An isoleucine on a strand of the target offers a binder both a backbone to hydrogen-bond with and a greasy side chain to lean on. The target is tRNA(Phe) 7-((3-amino-3-carboxypropyl)-4-demethylwyosine(37)-N(4))-methyltransferase from Candidatus Altarchaeota, possibly a single domain of it, and the partner is a 64-residue minibinder. All structures and verdicts on binding here are computed, with no experiment behind them.

Target sequence: MSFERQKKTALNNLEASLNVGDVDPALKPLLEAINSFDRYYSTSSCSGRVALLQDIKGKGECRFLGKWHRRATSDEVLRVLKPCDGVVWFRYESPILHVIARDIKAASELLKACRSAGFKRSGIQSMKEERLMVEVLSTERLDAPVMADGITLVSDEYIRYLVGQANLKYDRGSSKLDKLLECLKSVQAAI

Starting binder: RSIYEDFKDYTFLYATYLKPEDEPYDGLLVRLRRKDDDDDYYYYFLIYEDDNGEYRYRLLARVQ

Predicted structure:
């Protein structure tokens, strides 16, 4: 299947996701900019996420108690944190985008822009002719156990502190997304 | 002959942008393994655009 056909399919999927509200609003300008280049198309995106993850009896069963593609409040985090089996992790996860580049030049240029914007963990995850998958990712993360087998490991005040730290990281992620958009608009204007 | 044909005997692992301080060109650092079961090395190539706009590559390192 040609790059052009795959891009058309991806754009149709993106349109469907936009219509049902499955795309983080903060990403819309960036996705528009990426897809405006003949040499790119996006396949998945997330603007960053604060989450409570229940890891039940190891890797066999994992469940989100809550997830927020925005800043979270301490109250909403504490509200969903109830005694349960396994280990509960409080997480912040960086914005992540998957972008298919047409060729090595396109992938290289995107990676350079990502690094300049602060997405320093970005790289190519697969490299096939006319299909180079670029993963856009920063180093920002937070991963802390807060409950084990129904027993809270930390105080409510410590959870408030974790939420504050996750929100700071979320704000930094948003700033990196804005800078990446700025870089891409600069490249587009120069063509 | 394309770069993809030259690397057909390698398994692609990862690539990232690299601007080496002591090299004349920046580009993609590509981490590969040979498909040969007897080879235990990671091969690191730089894929870069030369002054004529042509894509080239060179072996930077072979690491066990």
């Amino acid at each position: 299947m040609s790059f052009e056909r795959q891009k058309k399919t991806a754009l149709n999927n993106l349109e469907a996701s936009l219509n049902v509200g499955d795309v983080d609003p903060a990403l819309k300008p960036l996705l528009e900019a990426i897809n405006s280049f003949d040499r790119y198309y996006s396949t998945s995106s997330c603007s960053g996420r604060v989450a409570l993850l229940q890891d039940i009896k190891g890797k066999g069963e994992c469940r989100f108690l809550g997830k927020w593609h925005r800043r979270a409040t301490s109250d909403e985090v504490l509200r969903v944190l109830k005694p349960c089996d396994g280990v509960v992790w409080f997480r912040y996860e960086s914005p992540i985008l998957h972008v298919i580049a047409r060729d090595i030049k396109a992938a290289s240029e995107l990676l350079k822009a990502c690094r300049s914007a602060g997405f320093k963990r970005s790289g190519i995850q697969s490299m096939k002719e006319e299909r180079l998958m670029v993963e856009v990712l920063s180093t920002e993360r937070l991963d802390a156990p807060v409950m084990a087998d129904g027993i809270t490991l930390v105080s409510d005040e410590y959870i408030r502190y974790l939420v504050g730290q996750a929100n700071l990281k979320y704000d930094r992620g948003s700033s990196k997304l804005d800078k990446l958009l700025e870089c891409l608009k600069s490249v587009q204007a120069a063509i | 002959r394309s770069i993809y044909e030259d690397f057909k005997d390698y398994t692609f692992l990862y690539a990232t942008y690299l601007k080496p301080e002591d090299e004349p060109y920046d580009g993609l650092l590509v981490r590969l393994r040979r498909k040969d079961d007897d080879d235990d090395y990671y091969y690191y190539f730089l894929i870069y655009e030369d002054d004529n706009g042509e894509y080239r590559y060179r072996l930077l390192a072979r690491v066990q």

That isoleucine is Ile124, and a target helix bearing Ile104, Lys105 and Lys112 lies nearby. Residues numbered above 100 are always the target's, and the rest are the binder's. Each round edits the incumbent, the best design so far.

Round 1. Tyr4, in the binder's helix, rests against Met127, Lys128 and Glu129, while Phe12, in its first strand, covers Ile124 through Met127. What do Tyr4Trp and Phe12Ile do together?

Prediction: The pair is computed to be strongly unfavorable, and no reliable complex emerges. Tryptophan may be too bulky, or isoleucine may cover the target strand less well than a flat ring.

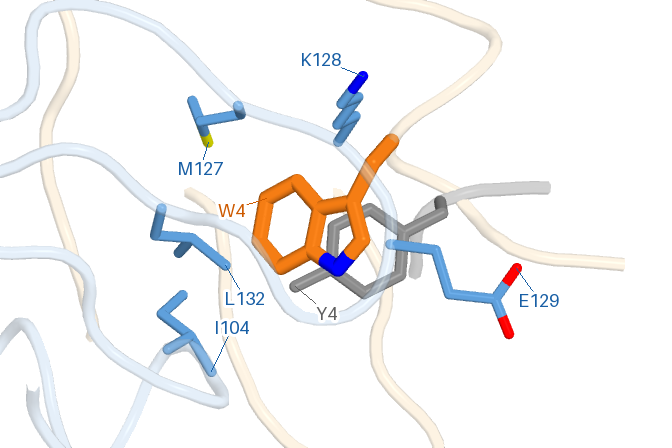
Tyr4Trp near Met127, Lys128 and Glu129, with the old side chain gray, the new one orange and target residues blue. Throughout, dashed lines are the polar contacts of just the one model drawn; the text counts only contacts that most of the models share.

Round 2. Tyr55, in the binder's fourth strand, lies against Ile104 and Lys105. How does Tyr55Val fare alongside Tyr4Asn?

Prediction: It underperforms badly in silico, with no trustworthy placement on the target. Both edits replace a ring with something small, probably giving up packing surface.

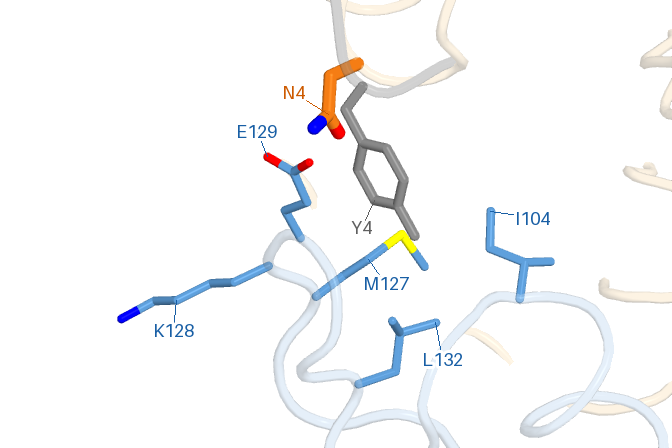
Tyr4Asn near Met127, Lys128 and Glu129.

Round 3. Ala15 touches Ile124 and pairs with it backbone to backbone, and Tyr17 leans on Lys112 and Arg115. What follows from Ala15Met and Tyr17Gln?

Prediction: The variant is far inferior by the score, and its docking is uncertain. Methionine could crowd the paired strands, while glutamine lacks a broad face for those long side chains.

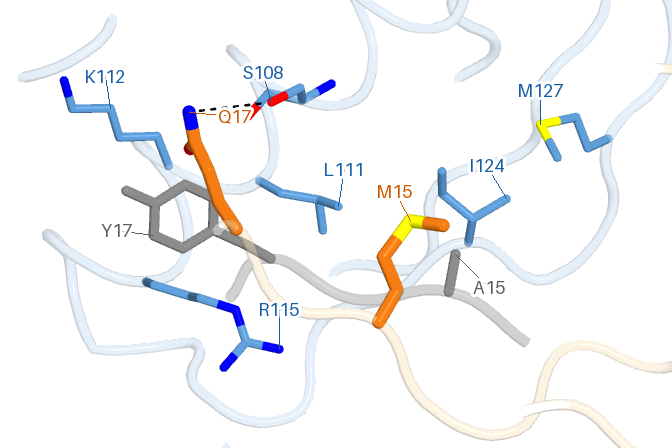
Ala15Met and Tyr17Gln near Ile124, Lys112 and Arg115.

Round 4. Ile47, in the binder's third strand, contacts Ile104. What if Ile47Val joins Tyr4Arg, by Met127, and Ala15Lys, by Ile124?

Prediction: The combination is computed to be highly unfavorable and yields no dependable pose. Charges placed against nonpolar side chains are a plausible cause, though no edit is isolated.

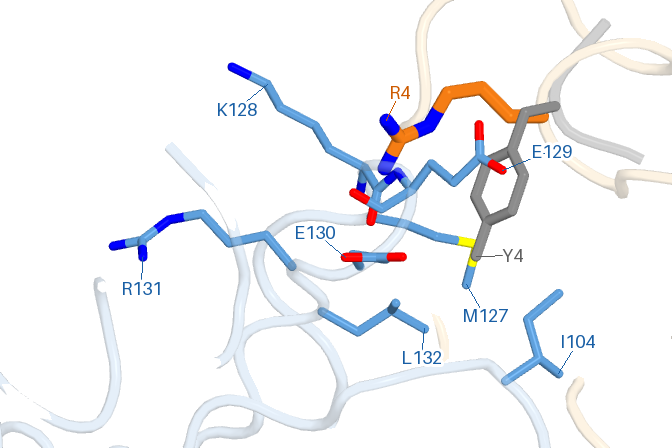
Tyr4Arg near Met127, Lys128 and Glu129, with the variant laid onto the earlier design's pose.

Round 5. What happens with Tyr4Phe and Tyr55His, at the positions facing Met127 through Glu129 and the Ile104 and Lys105 pair, respectively?

Prediction: The score is about level, so the incumbent stays. Phe4 keeps the tyrosine's partners and adds Ile104, while His55 retains only Ile104. Both positions still carry rings, which suggests that the hydroxyls are dispensable.

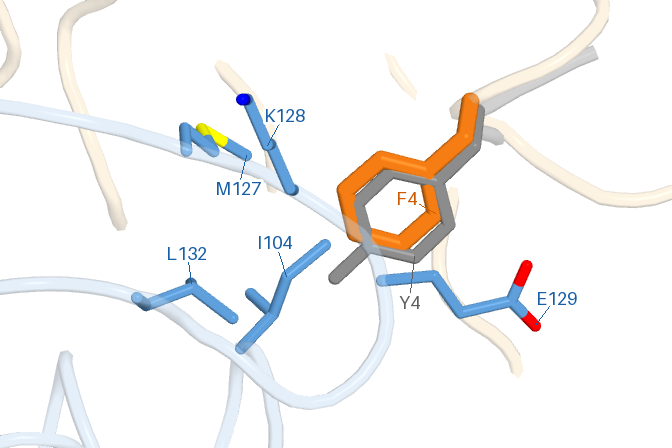
Tyr4Phe near Ile104, Met127, Lys128 and Glu129.

Round 6. Tyr14 hydrogen-bonds to the backbone of Arg121 and Ser122 and lies over Gly123 and Gln125. Leu32 has no steady partner, and Tyr55 meets Ile104 and Lys105. What comes of Tyr14Arg, Leu32Tyr and Tyr55Phe?

Prediction: This design outperforms the incumbent in silico, and all three edits carry forward. Arg14 keeps the bond to Arg121, Tyr32 grazes Met127, Phe55 holds Ile104, and Glu49 now meets Lys105. Thr16 loses its bond to Ser122, and Ile47 its contact with Ile104. Arginine suits a backbone carbonyl and phenylalanine a nonpolar neighbor, but the contacts do not clearly explain the gain.

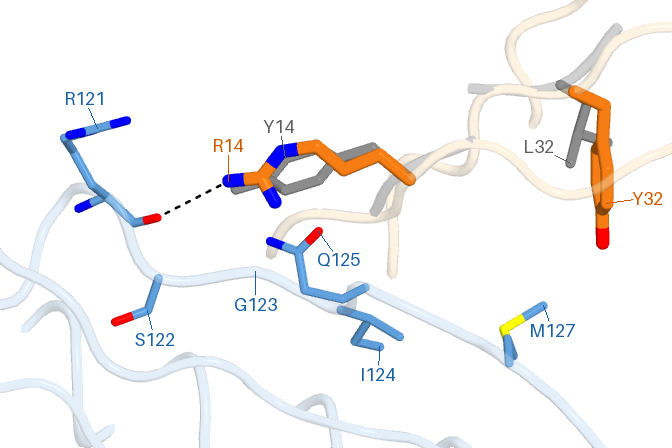
Tyr14Arg and Leu32Tyr near Arg121, Ser122, Gln125 and Met127.

Round 7. Thr16 now only brushes Leu111, Ser122 and Gly123, and Glu23 sits in a loop without a lasting target contact. Do Thr16Glu and Glu23Met matter?

Prediction: The result is roughly a tie, and neither is kept. Glu16 stays marginal, Met23 finds no partner, and Glu49 leaves Lys105. Both positions seem peripheral.

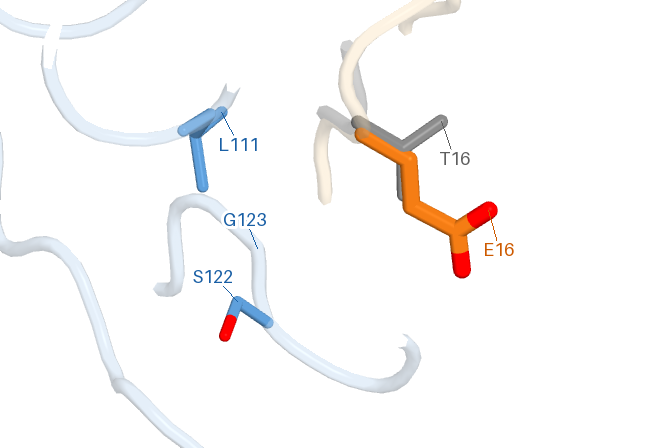
Thr16Glu near Leu111, Ser122 and Gly123.

Round 8. Ser2 lightly touches Glu129, as Leu13 does Gln125. What is the effect of Ser2Ala with Leu13Arg?

Prediction: The effect is computed to be sharply unfavorable. Ala2 loses its contact and Arg13 still skims Gln125, while Glu49 forms a salt bridge with Lys105 and Phe55 also reaches that lysine. These contacts do not explain the drop; arginine might disturb the binder's own first strand.

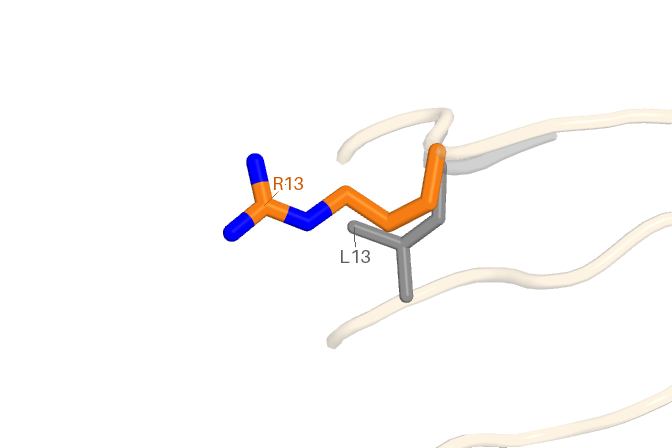
Leu13Arg, with no target residue close enough to be drawn.

Round 9. How does Ser2Thr, at the light contact with Glu129, combine with Thr16Glu, at the one near Ser122?

Prediction: In silico it matches the incumbent, which remains. Thr2 has no steady partner and Glu16 stays at the fringe. Ile47 regains Ile104, Phe55 reaches Lys105 and Glu49 bridges to it, so added contacts need not improve a design.

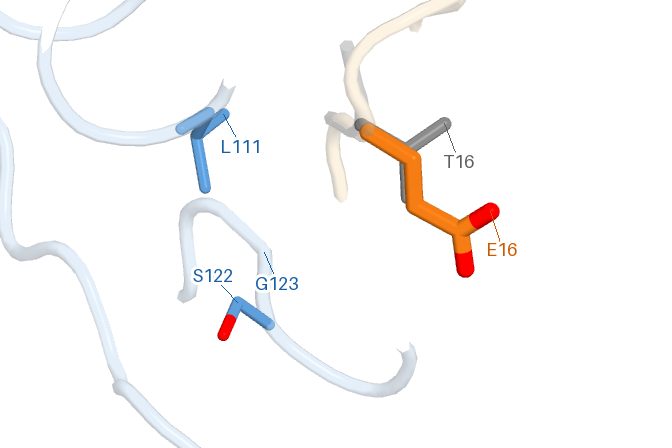
Thr16Glu beside Leu111, Ser122 and Gly123.

Round 10. In the binder's second strand, Gly27 grazes Ser108, and Leu28 nestles against Ile104, Ser108 and Ile124. What do Gly27Ala and Leu28Ser do with Tyr4Leu, beside Met127?

Prediction: The trio is much inferior by the score, without a credible bound arrangement. Serine probably leaves a gap between the target's isoleucines, although the lost ring or added methyl could also contribute.

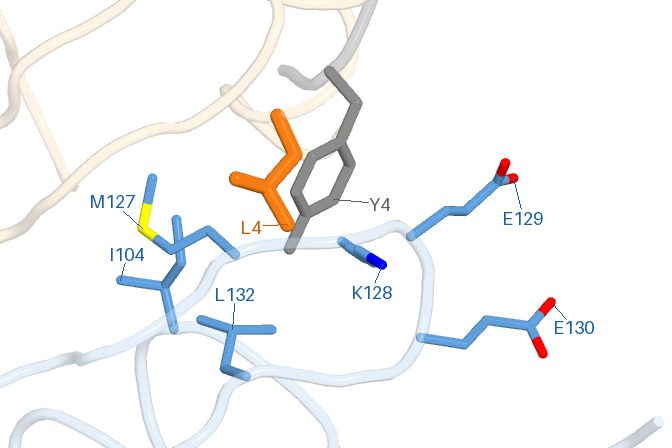
Tyr4Leu near Met127, Lys128 and Glu129.

Round 11. Tyr4 spans Met127 through Glu129, Arg14 bonds to the Arg121 backbone, and Phe55 covers Ile104. What about Tyr4Arg, Arg14Gln and Phe55Met?

Prediction: The variant underperforms by a wide margin in silico. Arg4 forms a salt bridge with Glu129 but leaves Met127 and Lys128. Gln14 merely brushes Ile124, and Met55 shifts to Lys105. Asp26 also loses its salt bridge to Lys112, and Glu49 approaches the like-charged Glu109. The new ion pair apparently cannot offset these changes.

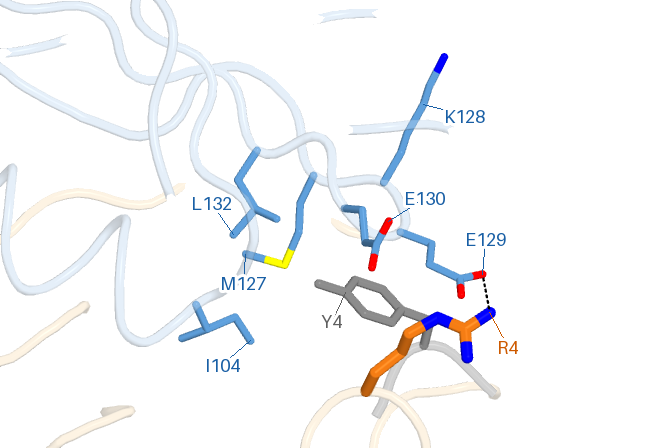
Tyr4Arg beside Met127, Lys128 and Glu129.

Round 12. Ala15 pairs with Ile124, and Tyr17 now rests on Leu111 and Lys112. How do Ala15Ser and Tyr17Leu compare?

Prediction: They are computed to be markedly unfavorable, although both new residues keep the old partners. Elsewhere, Leu28 loses Ile104 and Ser108, while Tyr4 gains Ile104 and Glu49 bridges to Lys105. A hydroxyl beside Ile124 or a smaller side chain on the helix may worsen the fit, but the cause is unresolved.

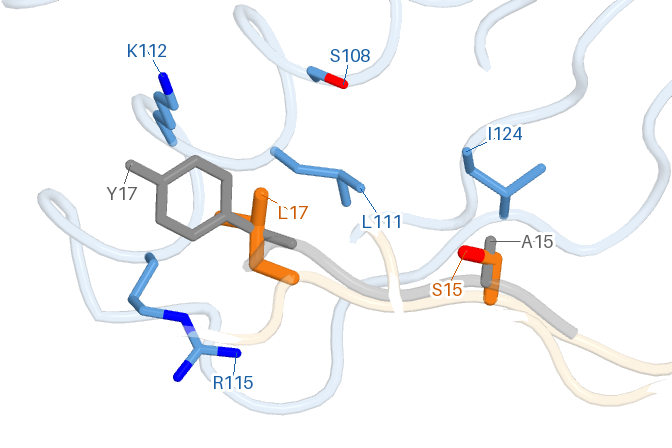
Ala15Ser and Tyr17Leu near Ile124, Leu111 and Lys112.

Round 13. Leu18 makes no lasting target contact, and Asp26, in a loop, forms a salt bridge with Lys112. What results from Leu18Thr and Asp26Glu?

Prediction: The design is superior by the score and becomes the incumbent, with both edits. Thr18 stays off the target and Glu26 only grazes Lys112. Tyr17 gains Ser108 as Leu28 loses it, Ile47 returns to Ile104, and Glu49 bridges to Lys105. Threonine's liking for strands or a small repositioning may help, but neither edit can be credited alone.

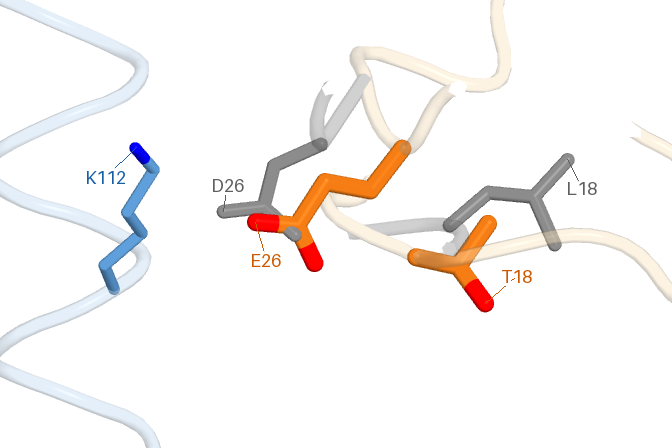
Asp26Glu and Leu18Thr with Lys112, the old binder laid onto the new pose.

Round 14. Lys19 and Tyr25, in a loop, and Leu60, in the fourth strand, have no steady target partners. What do Lys19Asp, Tyr25His and Leu60Ile change?

Prediction: The set underperforms severely in silico, leaving the binder's position in doubt. No direct contact accounts for this, so an effect on the binder's fold is possible.

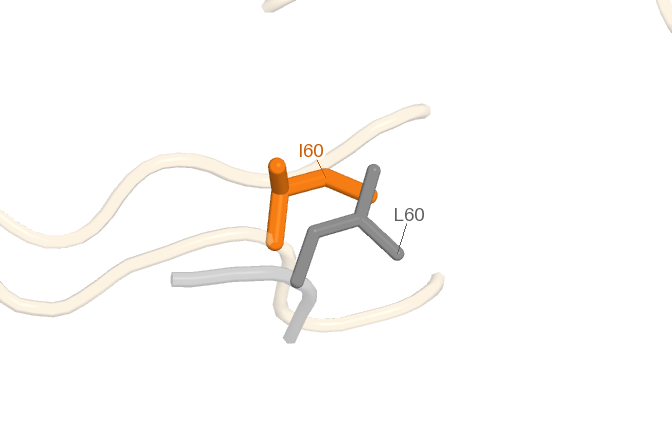
Leu60Ile in the variant laid onto the earlier design's pose, with no target residue near enough to draw.

Round 15. Ser2 and Lys19 make no steady contact, and Thr16 skims Ser122. Where do Ser2Thr, Thr16Glu and Lys19Asp lead?

Prediction: They are computed to be about neutral and are not retained. Thr2 stays free and Glu16 marginal. Asp19 forms a salt bridge with Arg115, as Glu26 does with Lys112. Such ion pairs may be too exposed to water to add much.

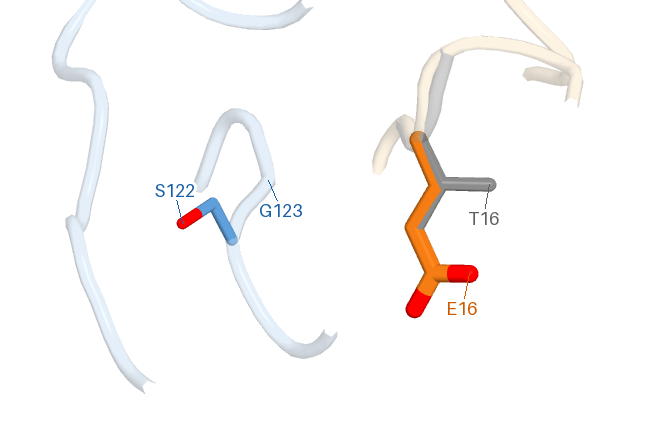
Thr16Glu near Ser122 and Gly123.

Round 16. Ile3, in the binder's helix, just reaches Ile104, while Lys19 has no partner. How does Ile3Val fare with Lys19Asp?

Prediction: By the score it is far inferior, and no convincing complex forms. Asp19 is tolerated in round 15, so suspicion leans toward Val3, which might loosen the helix's packing. The different accompanying edits leave this uncertain.

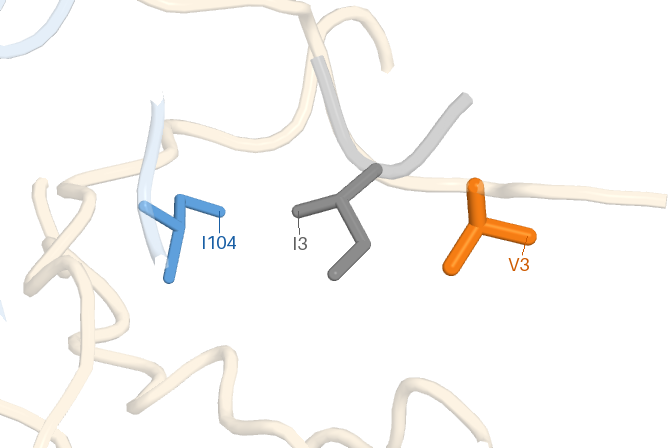
Ile3Val near Ile104, with the variant laid onto the earlier design's pose.

Round 17. Phe12 lies along Ile124 through Met127, and Ile47 touches Ile104. What happens with Phe12Leu and Ile47Phe?

Prediction: The pair underperforms greatly in silico. Leu12 loses Gln125, while Phe47 keeps Ile104. Arg14's bond to Arg121 and Glu49's bridge to Lys105 disappear, though Tyr4 gains Leu132, Phe55 gains Ser108 and Glu26 bridges to Lys112. Moving bulk from the target's strand toward its helix may shift the binder.

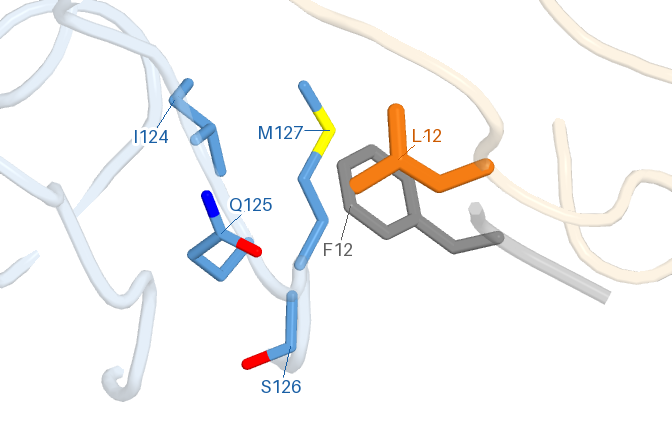
Phe12Leu along Ile124, Gln125, Ser126 and Met127.

Round 18. Phe7, in the binder's helix, has no steady target contact, and Thr16 brushes Ser122. What is expected of Phe7Leu with Thr16Glu?

Prediction: The change is computed to be unfavorable, though the new residues' contacts mirror the old. Since Thr16Glu appears in otherwise neutral variants, Phe7Leu is the likelier cause, perhaps through weaker packing within the binder.

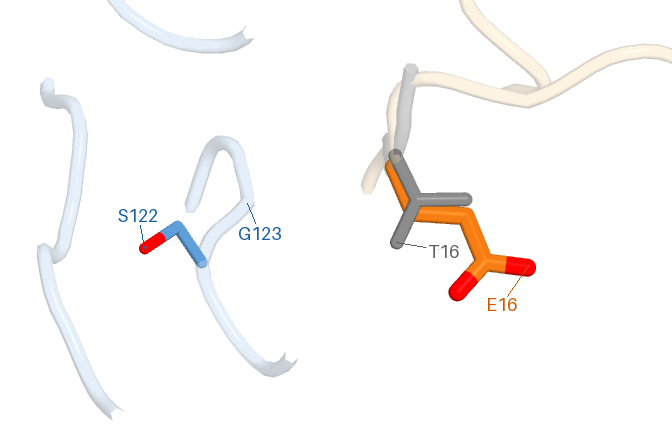
Thr16Glu beside Ser122 and Gly123.

The best design overall comes from round 13 and carries Tyr14Arg, Leu18Thr, Asp26Glu, Leu32Tyr and Tyr55Phe. It is far superior to the start by the score, with a confidently predicted interface.

Final binder: RSIYEDFKDYTFLRATYTKPEDEPYEGLLVRYRRKDDDDDYYYYFLIYEDDNGEFRYRLLARVQ

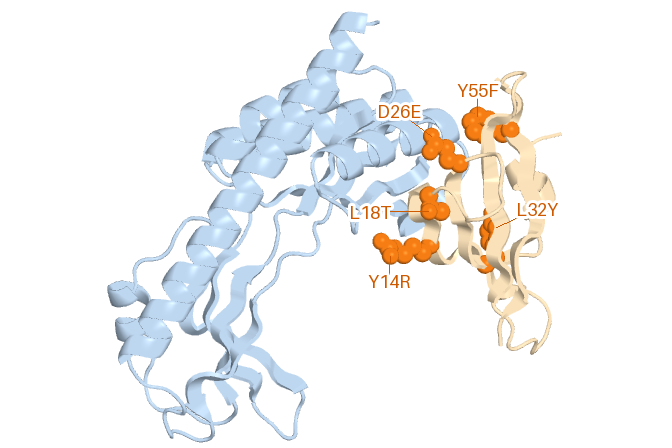
The final complex, with the target pale blue, the binder pale orange and side chains that differ from the start as orange spheres.

For this target, the predictions favor a binder strand paired with Ile124 through a small nonpolar residue, Ala15. Around it they favor rings: Phe12 along Ile124 through Met127, tyrosine or phenylalanine at position 4 by Lys128 and Glu129, Tyr17 on Ser108, Leu111 and Lys112, and Phe55 on Ile104 and Lys105. Aliphatic Leu28 and Ile47 cover Ile124 and Ile104, respectively. At the edges, Arg14 supplies a hydrogen bond to the Arg121 backbone and Glu49 an acidic partner for Lys105.

Because the edits come in groups, these preferences are inferences. The predictions argue against trading rings for non-aromatic side chains, enlarging Ala15 or making it polar, and giving up packing for salt bridges. They also favor preserving residues such as Ile3, Phe7 and Leu13, which hardly meet the target but may hold the binder in shape.